Mutations in a nanobody designed against ArdR

The target was the antirestriction protein ArdR from Marinobacter.

Target sequence: MNDHTNCIRLAQAWRDDRPQLAGTGFVVVCNDQSCGWINMIRNPECWAPGCIAVGTNGDLWQAMGGNDYDGAARWERITHTTENDQ

Starting nanobody, numbered sequentially along the chain: QVQLVESGGGLVQAGGSLRLSCAASGYISGSRMMGWFRQAPGKEREGVAAMNIYTGDTLYADSVKGRFTISRDKGKNTVYLQMDSLKPEDTATYYCAAGGPGLDTLEWMQWGQGTQVTVSS

Binding was never measured, and every structure and outcome described here is a computational prediction.

The first variant carried S29N+Y54S. In the binder, S29 of CDR1 had only grazed target C35, while Y54 of CDR2 had rested against target Y69. Predicted binding was stronger, and the variant became the running best. N29 lay against target C30 and C35 and hydrogen-bonded to N31, Q33 and the C30 backbone. S54 bonded to the target Y69 backbone and touched D70, although binder R32 lost contact with target G71. The added hydrogen bonds may have helped, but neither mutation could be credited separately.

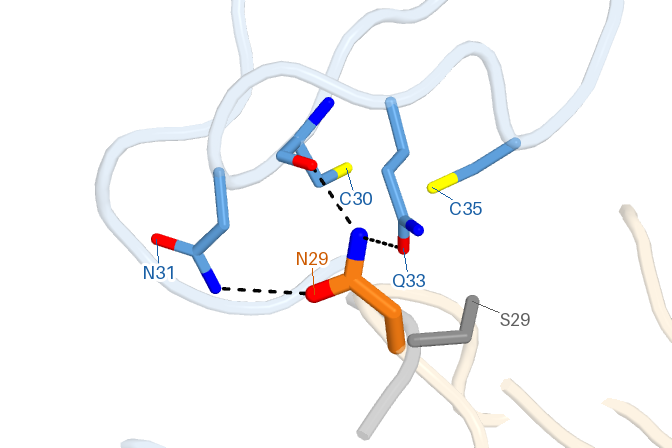
S29N beside target C30, N31, Q33 and C35, with the old side chain gray, the new one orange and target residues blue. In every panel, a dashed line is a polar contact in that particular model; the discussion ignores those that don't recur across predictions.

In S31W+M109I, the residues replaced were S31, which touched target W47, and M109 of CDR3, which spanned target W14 and the strand from S34 to W37. Predicted affinity fell, leaving the running best unchanged. W31 still met target W47, but I109 reached only W14, C35 and G36. Despite contacts gained elsewhere, the shorter, branched isoleucine may have covered this patch less well, though the bulky tryptophan could also have contributed.

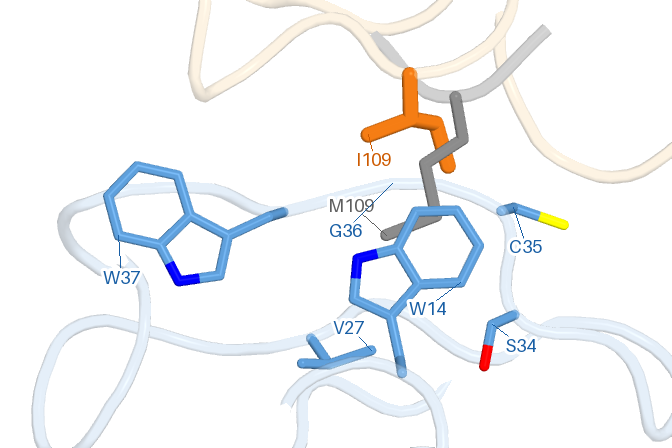
M109I with target W14, V27 and S34 to W37.

M33I+P101F altered two binder residues that shared target C46, with P101 also contacting I38 and N43. This variant was predicted to bind more weakly and was dropped. Both positions kept those partners, and F101 also touched target R42. New backbone bonds formed to target E45 and W37, but binder N29 lost its hold on target C30 and N31. Exchanging a rigid proline for a large ring may have shifted the binder's seating.

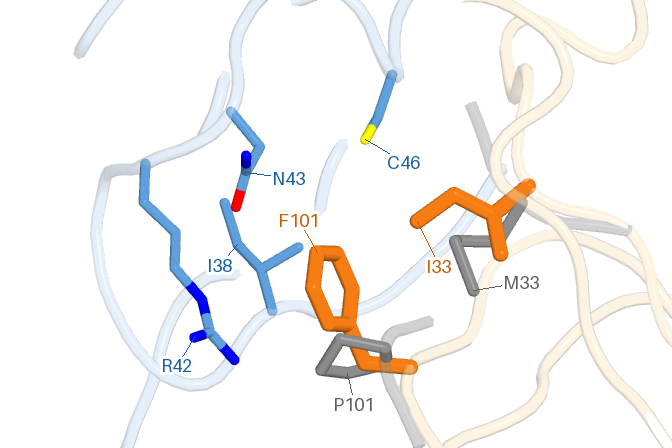
P101F and M33I with target I38, R42, N43 and C46, the old binder superimposed on the new pose.

Next came Y27D+N29G+A98S. Binder Y27 and A98 had only brushed target N31 and C35, respectively, whereas N29 held its hydrogen bonds to target C30, N31 and Q33. The result was a predicted gain, and all three mutations joined S54 in the running best. Neither D27 nor G29 made a lasting contact, and S98 remained marginal to target C35. The contacts did not explain the gain, but it showed that the N29 network was dispensable in this combination.

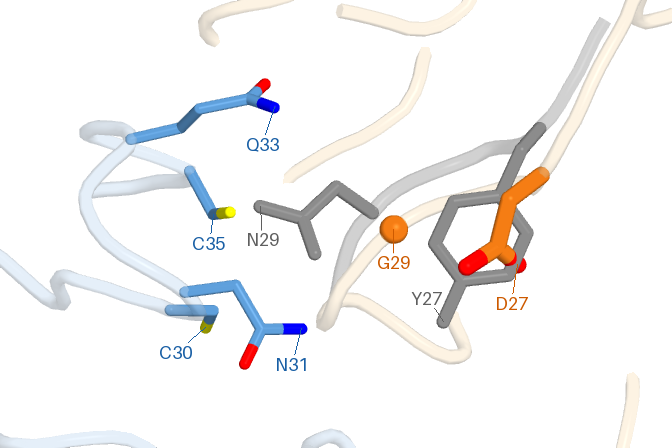
N29G and Y27D near target C30, N31, Q33 and C35.

S98G then removed a CDR3 side chain that scarcely reached target C35. Predicted binding was far weaker, so S98 stayed. G98 had the same marginal contact, and no other interface change accounted for the loss. Glycine may have made the base of CDR3 too flexible, a problem that neither alanine nor serine would pose.

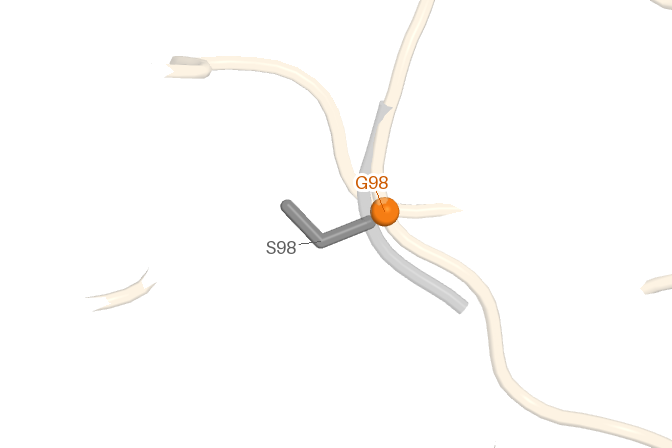
S98G, with no target residue near enough to be drawn.

M33F changed only the CDR1 methionine that lay against target C46. Predicted affinity fell sharply, and the mutation was discarded. F33 still touched C46, but binder N52 lost its hydrogen bond to the target E45 backbone. The rigid ring possibly crowded the neighboring CDR2. Together with the earlier variant containing I33, this suggested a preference for a flexible, unbranched side chain.

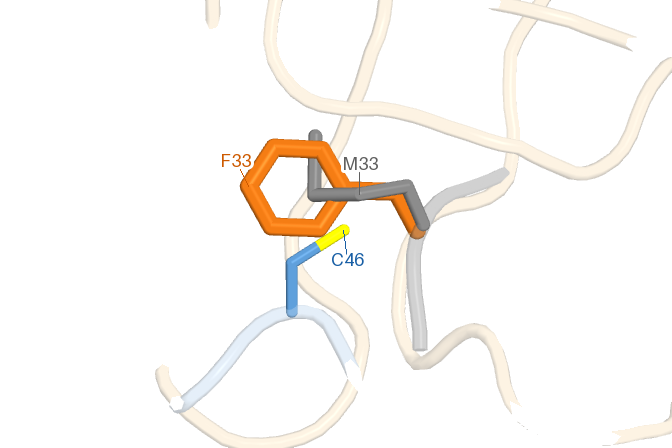
M33F beside target C46.

G100N added a side chain at a CDR3 position that had made only glancing contact with target W47. The predicted loss was large, and G100 was retained. The variant could not be placed reliably on the target, so no new contacts could be assigned. The site may have lacked room for asparagine, or the loop may have needed a backbone shape favored by glycine.

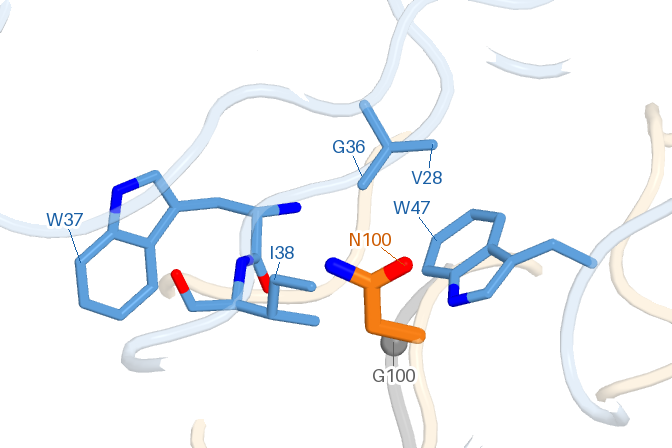
G100N superimposed on the earlier design's pose, with target V28, G36, W37, I38 and W47.

In G29S+S54Y+T105A, only S54 had been steadily engaged, bonding to the target Y69 backbone and touching D70. The variant was predicted to bind far more weakly than the running best and was not kept. S29 bonded to target N31, and A105 made no stable contact. Y54 leaned on target Y69 without the backbone bond, and binder M109 lost target W37. Read alongside the first variant, this suggested that serine suited position 54 better than tyrosine, although that exchange was never tested alone.

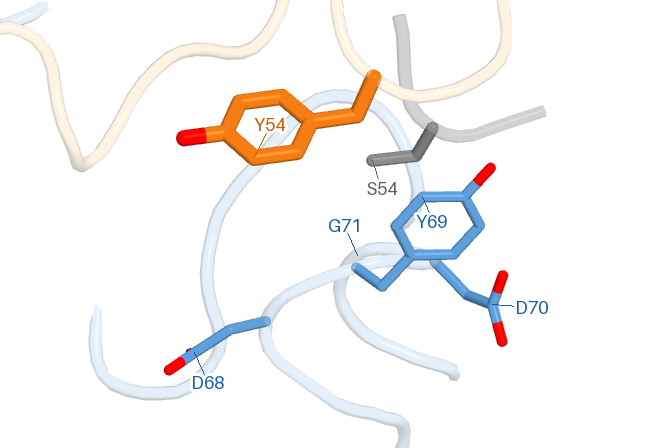
S54Y with target D68, Y69, D70 and G71.

N52K replaced the CDR2 asparagine that hydrogen-bonded to the target E45 backbone. Predicted affinity rose, and K52 entered the running best. The lysine lay along target E45 and bonded to the D70 backbone. Binder R32 gained a salt bridge to target D68 and contact with A48, while binder S54 traded its earlier interactions for packing against target Y69. A long, positively charged side chain probably suited this acidic region, and some benefit may have come through R32.

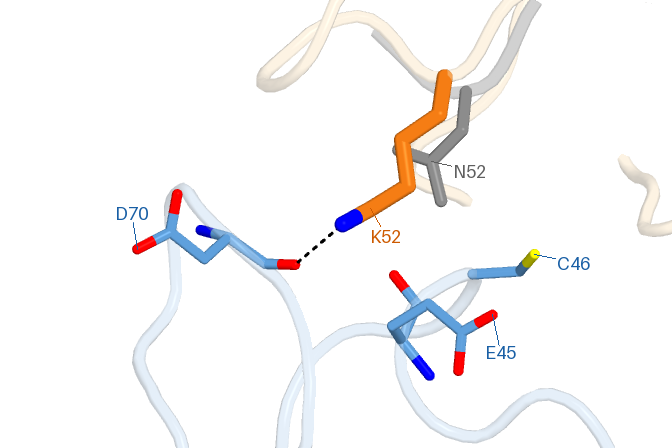
N52K with target E45, C46 and D70.

D27Y+G29N+M109F changed two disengaged CDR1 residues and the methionine covering target W14 and S34 to W37. Predicted binding was about the same, and the running best stood. Y27 contacted and hydrogen-bonded to target D68, N29 restored the bonds to target C30, N31 and Q33, and F109 kept the methionine's partners. Binder Q110, however, lost its bond to the target S34 backbone. Gains and losses may have offset each other.

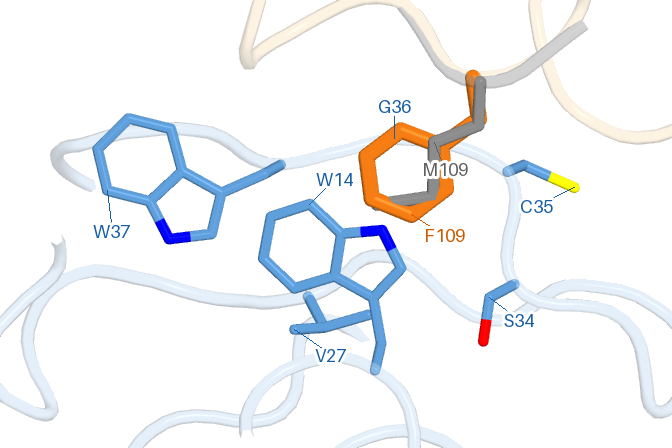
M109F, from D27Y+G29N+M109F, with target W14, V27 and S34 to W37.

G29N+M109F left D27 in place while again replacing the unengaged G29 and the strand-covering M109. This pair gave a predicted loss and was set aside. N29 bonded only to target Q33, and F109 additionally reached target V27. Binder K52 formed a salt bridge with target E45 but released the D70 backbone, and binder R32 lost target A48 and its D68 salt bridge. These distant losses may have outweighed the added packing.

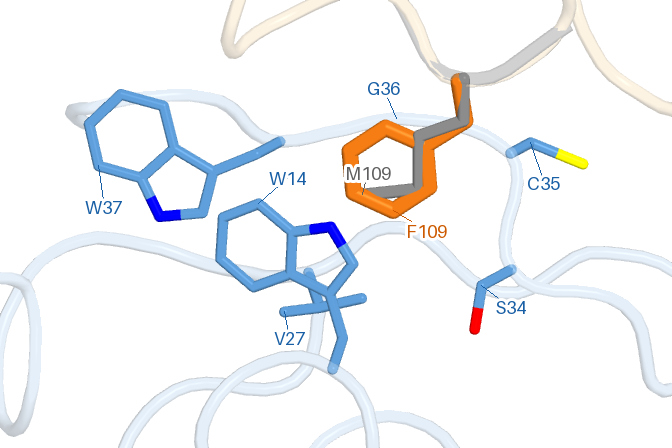
M109F, from G29N+M109F, with target W14, V27 and S34 to W37.

Before K52R+S54A+P101K, binder K52 had engaged target E45 and D70, S54 had touched target Y69, and P101 had nestled among target I38, R42, N43 and C46. Predicted affinity fell steeply, and none of the mutations was kept. No dependable binding arrangement emerged. A lysine at position 101 would have removed proline's constraint on the loop and put positive charge near target R42, but the other mutations could also have been responsible.

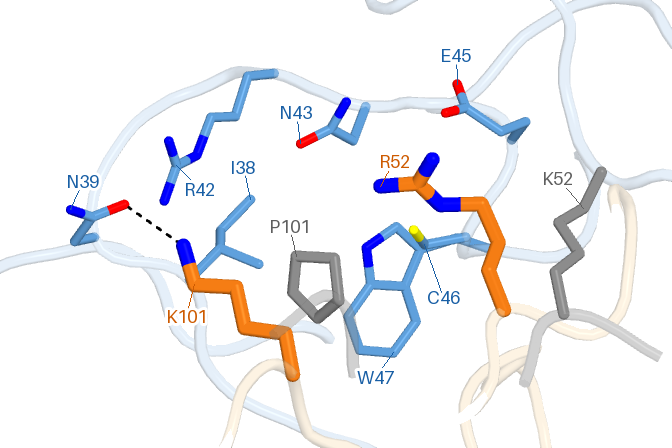
P101K and K52R with target I38, N39, R42, N43, E45, C46 and W47.

G29N+D57A+M109F combined mutations at two positions lacking stable contacts, in CDR1 and CDR2, with replacement of the methionine beside target W14. Predicted binding was weaker, so the running best remained. N29 made its full network around target C30, A57 stayed unengaged, and F109 added target V27. Binder K52 again exchanged its bond to target D70 for an E45 salt bridge, and binder R32 lost its salt bridge to target D68. The N29 bonds apparently did not compensate.

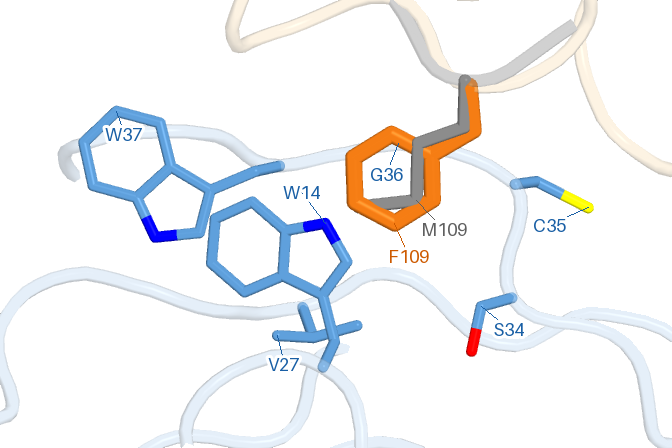
M109F, from G29N+D57A+M109F, with target W14, V27 and S34 to W37.

D27Y+M109F replaced D27, which had no steady partner, and M109, which lay across the target strand and W14. The variant was predicted to bind more weakly and was not carried forward. Y27 touched and bonded to target N31, and F109 reached target V27. Although CDR2 gained contacts, the salt bridge from binder R32 to target D68 and the bond from binder K52 to target D70 disappeared again, possibly because the phenylalanine shifted the binder.

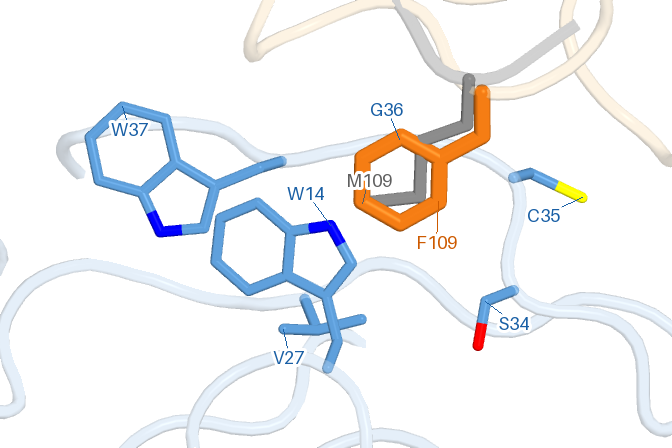
M109F, from D27Y+M109F, with target W14, V27 and S34 to W37.

S31P altered the CDR1 serine resting on target W47. Predicted affinity was essentially unchanged, and the running best kept S31. P31 retained target W47 and also touched C35. The position seemed to tolerate a compact ring, with no evident benefit from the extra contact.

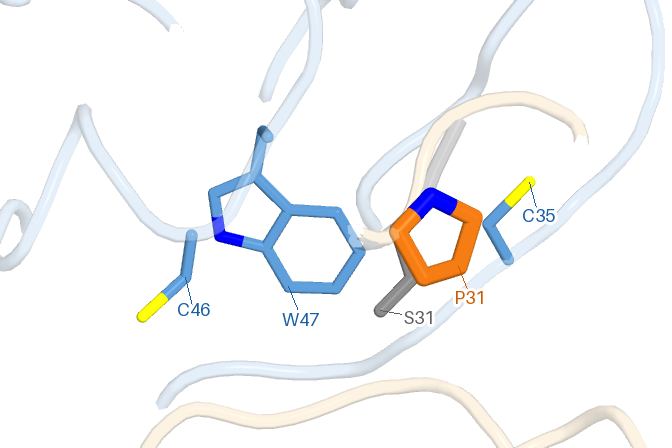
S31P with target C35, C46 and W47.

K52N+L106E+M109F replaced the lysine engaging target E45 and D70, the CDR3 leucine against target W14 and L21, and the methionine on the target strand. A predicted loss followed, and the running best held. N52 returned to the target E45 backbone, E106 touched target L21 and W37 but not W14, and F109 added target V27. Binder R32 lost target A48 and its D68 salt bridge. Reversing N52K probably contributed, as may placing a charge against a hydrophobic surface.

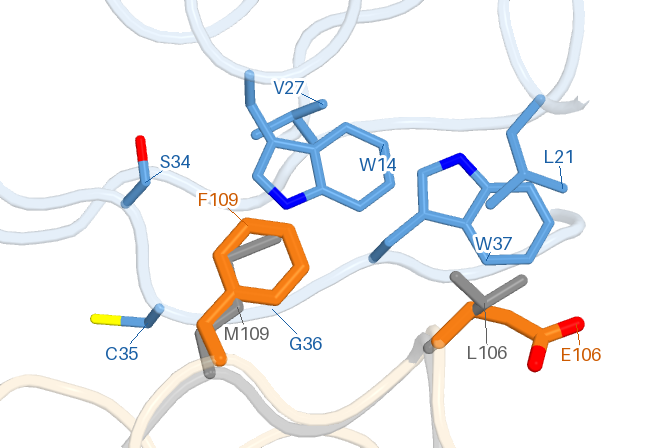
M109F and L106E with target W14, L21, V27 and S34 to W37.

The best design overall was the one produced by N52K, which differed from the start by Y27D+S29G+N52K+Y54S+A98S. It was predicted to bind far more tightly than the starting nanobody, and its interface was modelled with confidence.

Final sequence: QVQLVESGGGLVQAGGSLRLSCAASGDIGGSRMMGWFRQAPGKEREGVAAMKISTGDTLYADSVKGRFTISRDKGKNTVYLQMDSLKPEDTATYYCASGGPGLDTLEWMQWGQGTQVTVSS

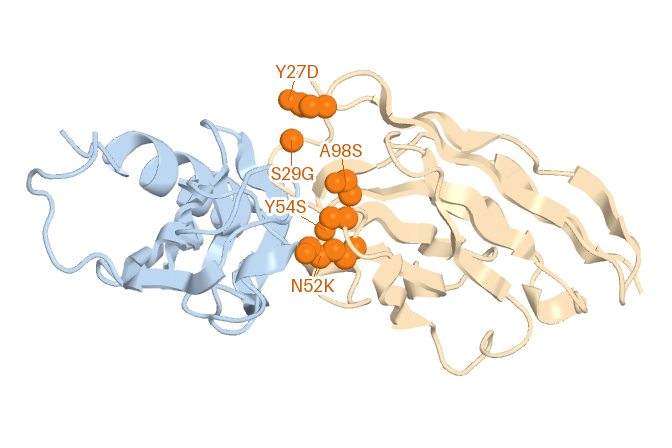
The final complex, with the target pale blue, the binder pale orange and side chains that differ from the start as orange spheres.

Taken together, the predictions favored long, positive side chains at binder positions 32 and 52, facing target E45, D68 and D70, with a small serine beside them at 54. N52K was the only gain traced to a single mutation. In CDR1, the best design kept backbone bonds from G30 and R32 to target A48 and C46, a compact residue at 31 against target W47, and a flexible M33 against target C46. In CDR3, it placed nonpolar P101 by target I38, L106 against target W14 and L21, and M109 across target W14 and S34 to W37. Binder E107 supplied a negative partner for target R42, and binder Q110 bonded to the target S34 backbone.

The predictions most clearly disfavored phenylalanine at binder position 33, glycine at 98 and asparagine at 100. Evidence against tyrosine at 54, a charge at 106 and replacement of P101 or M109 came only from combined mutations. No variant with F109 improved predicted binding, and the only one that held level preserved the salt bridge to target D68 and the bond to the D70 backbone. The predictions thus favored keeping these interactions over adding hydrogen bonds from binder positions 27 and 29.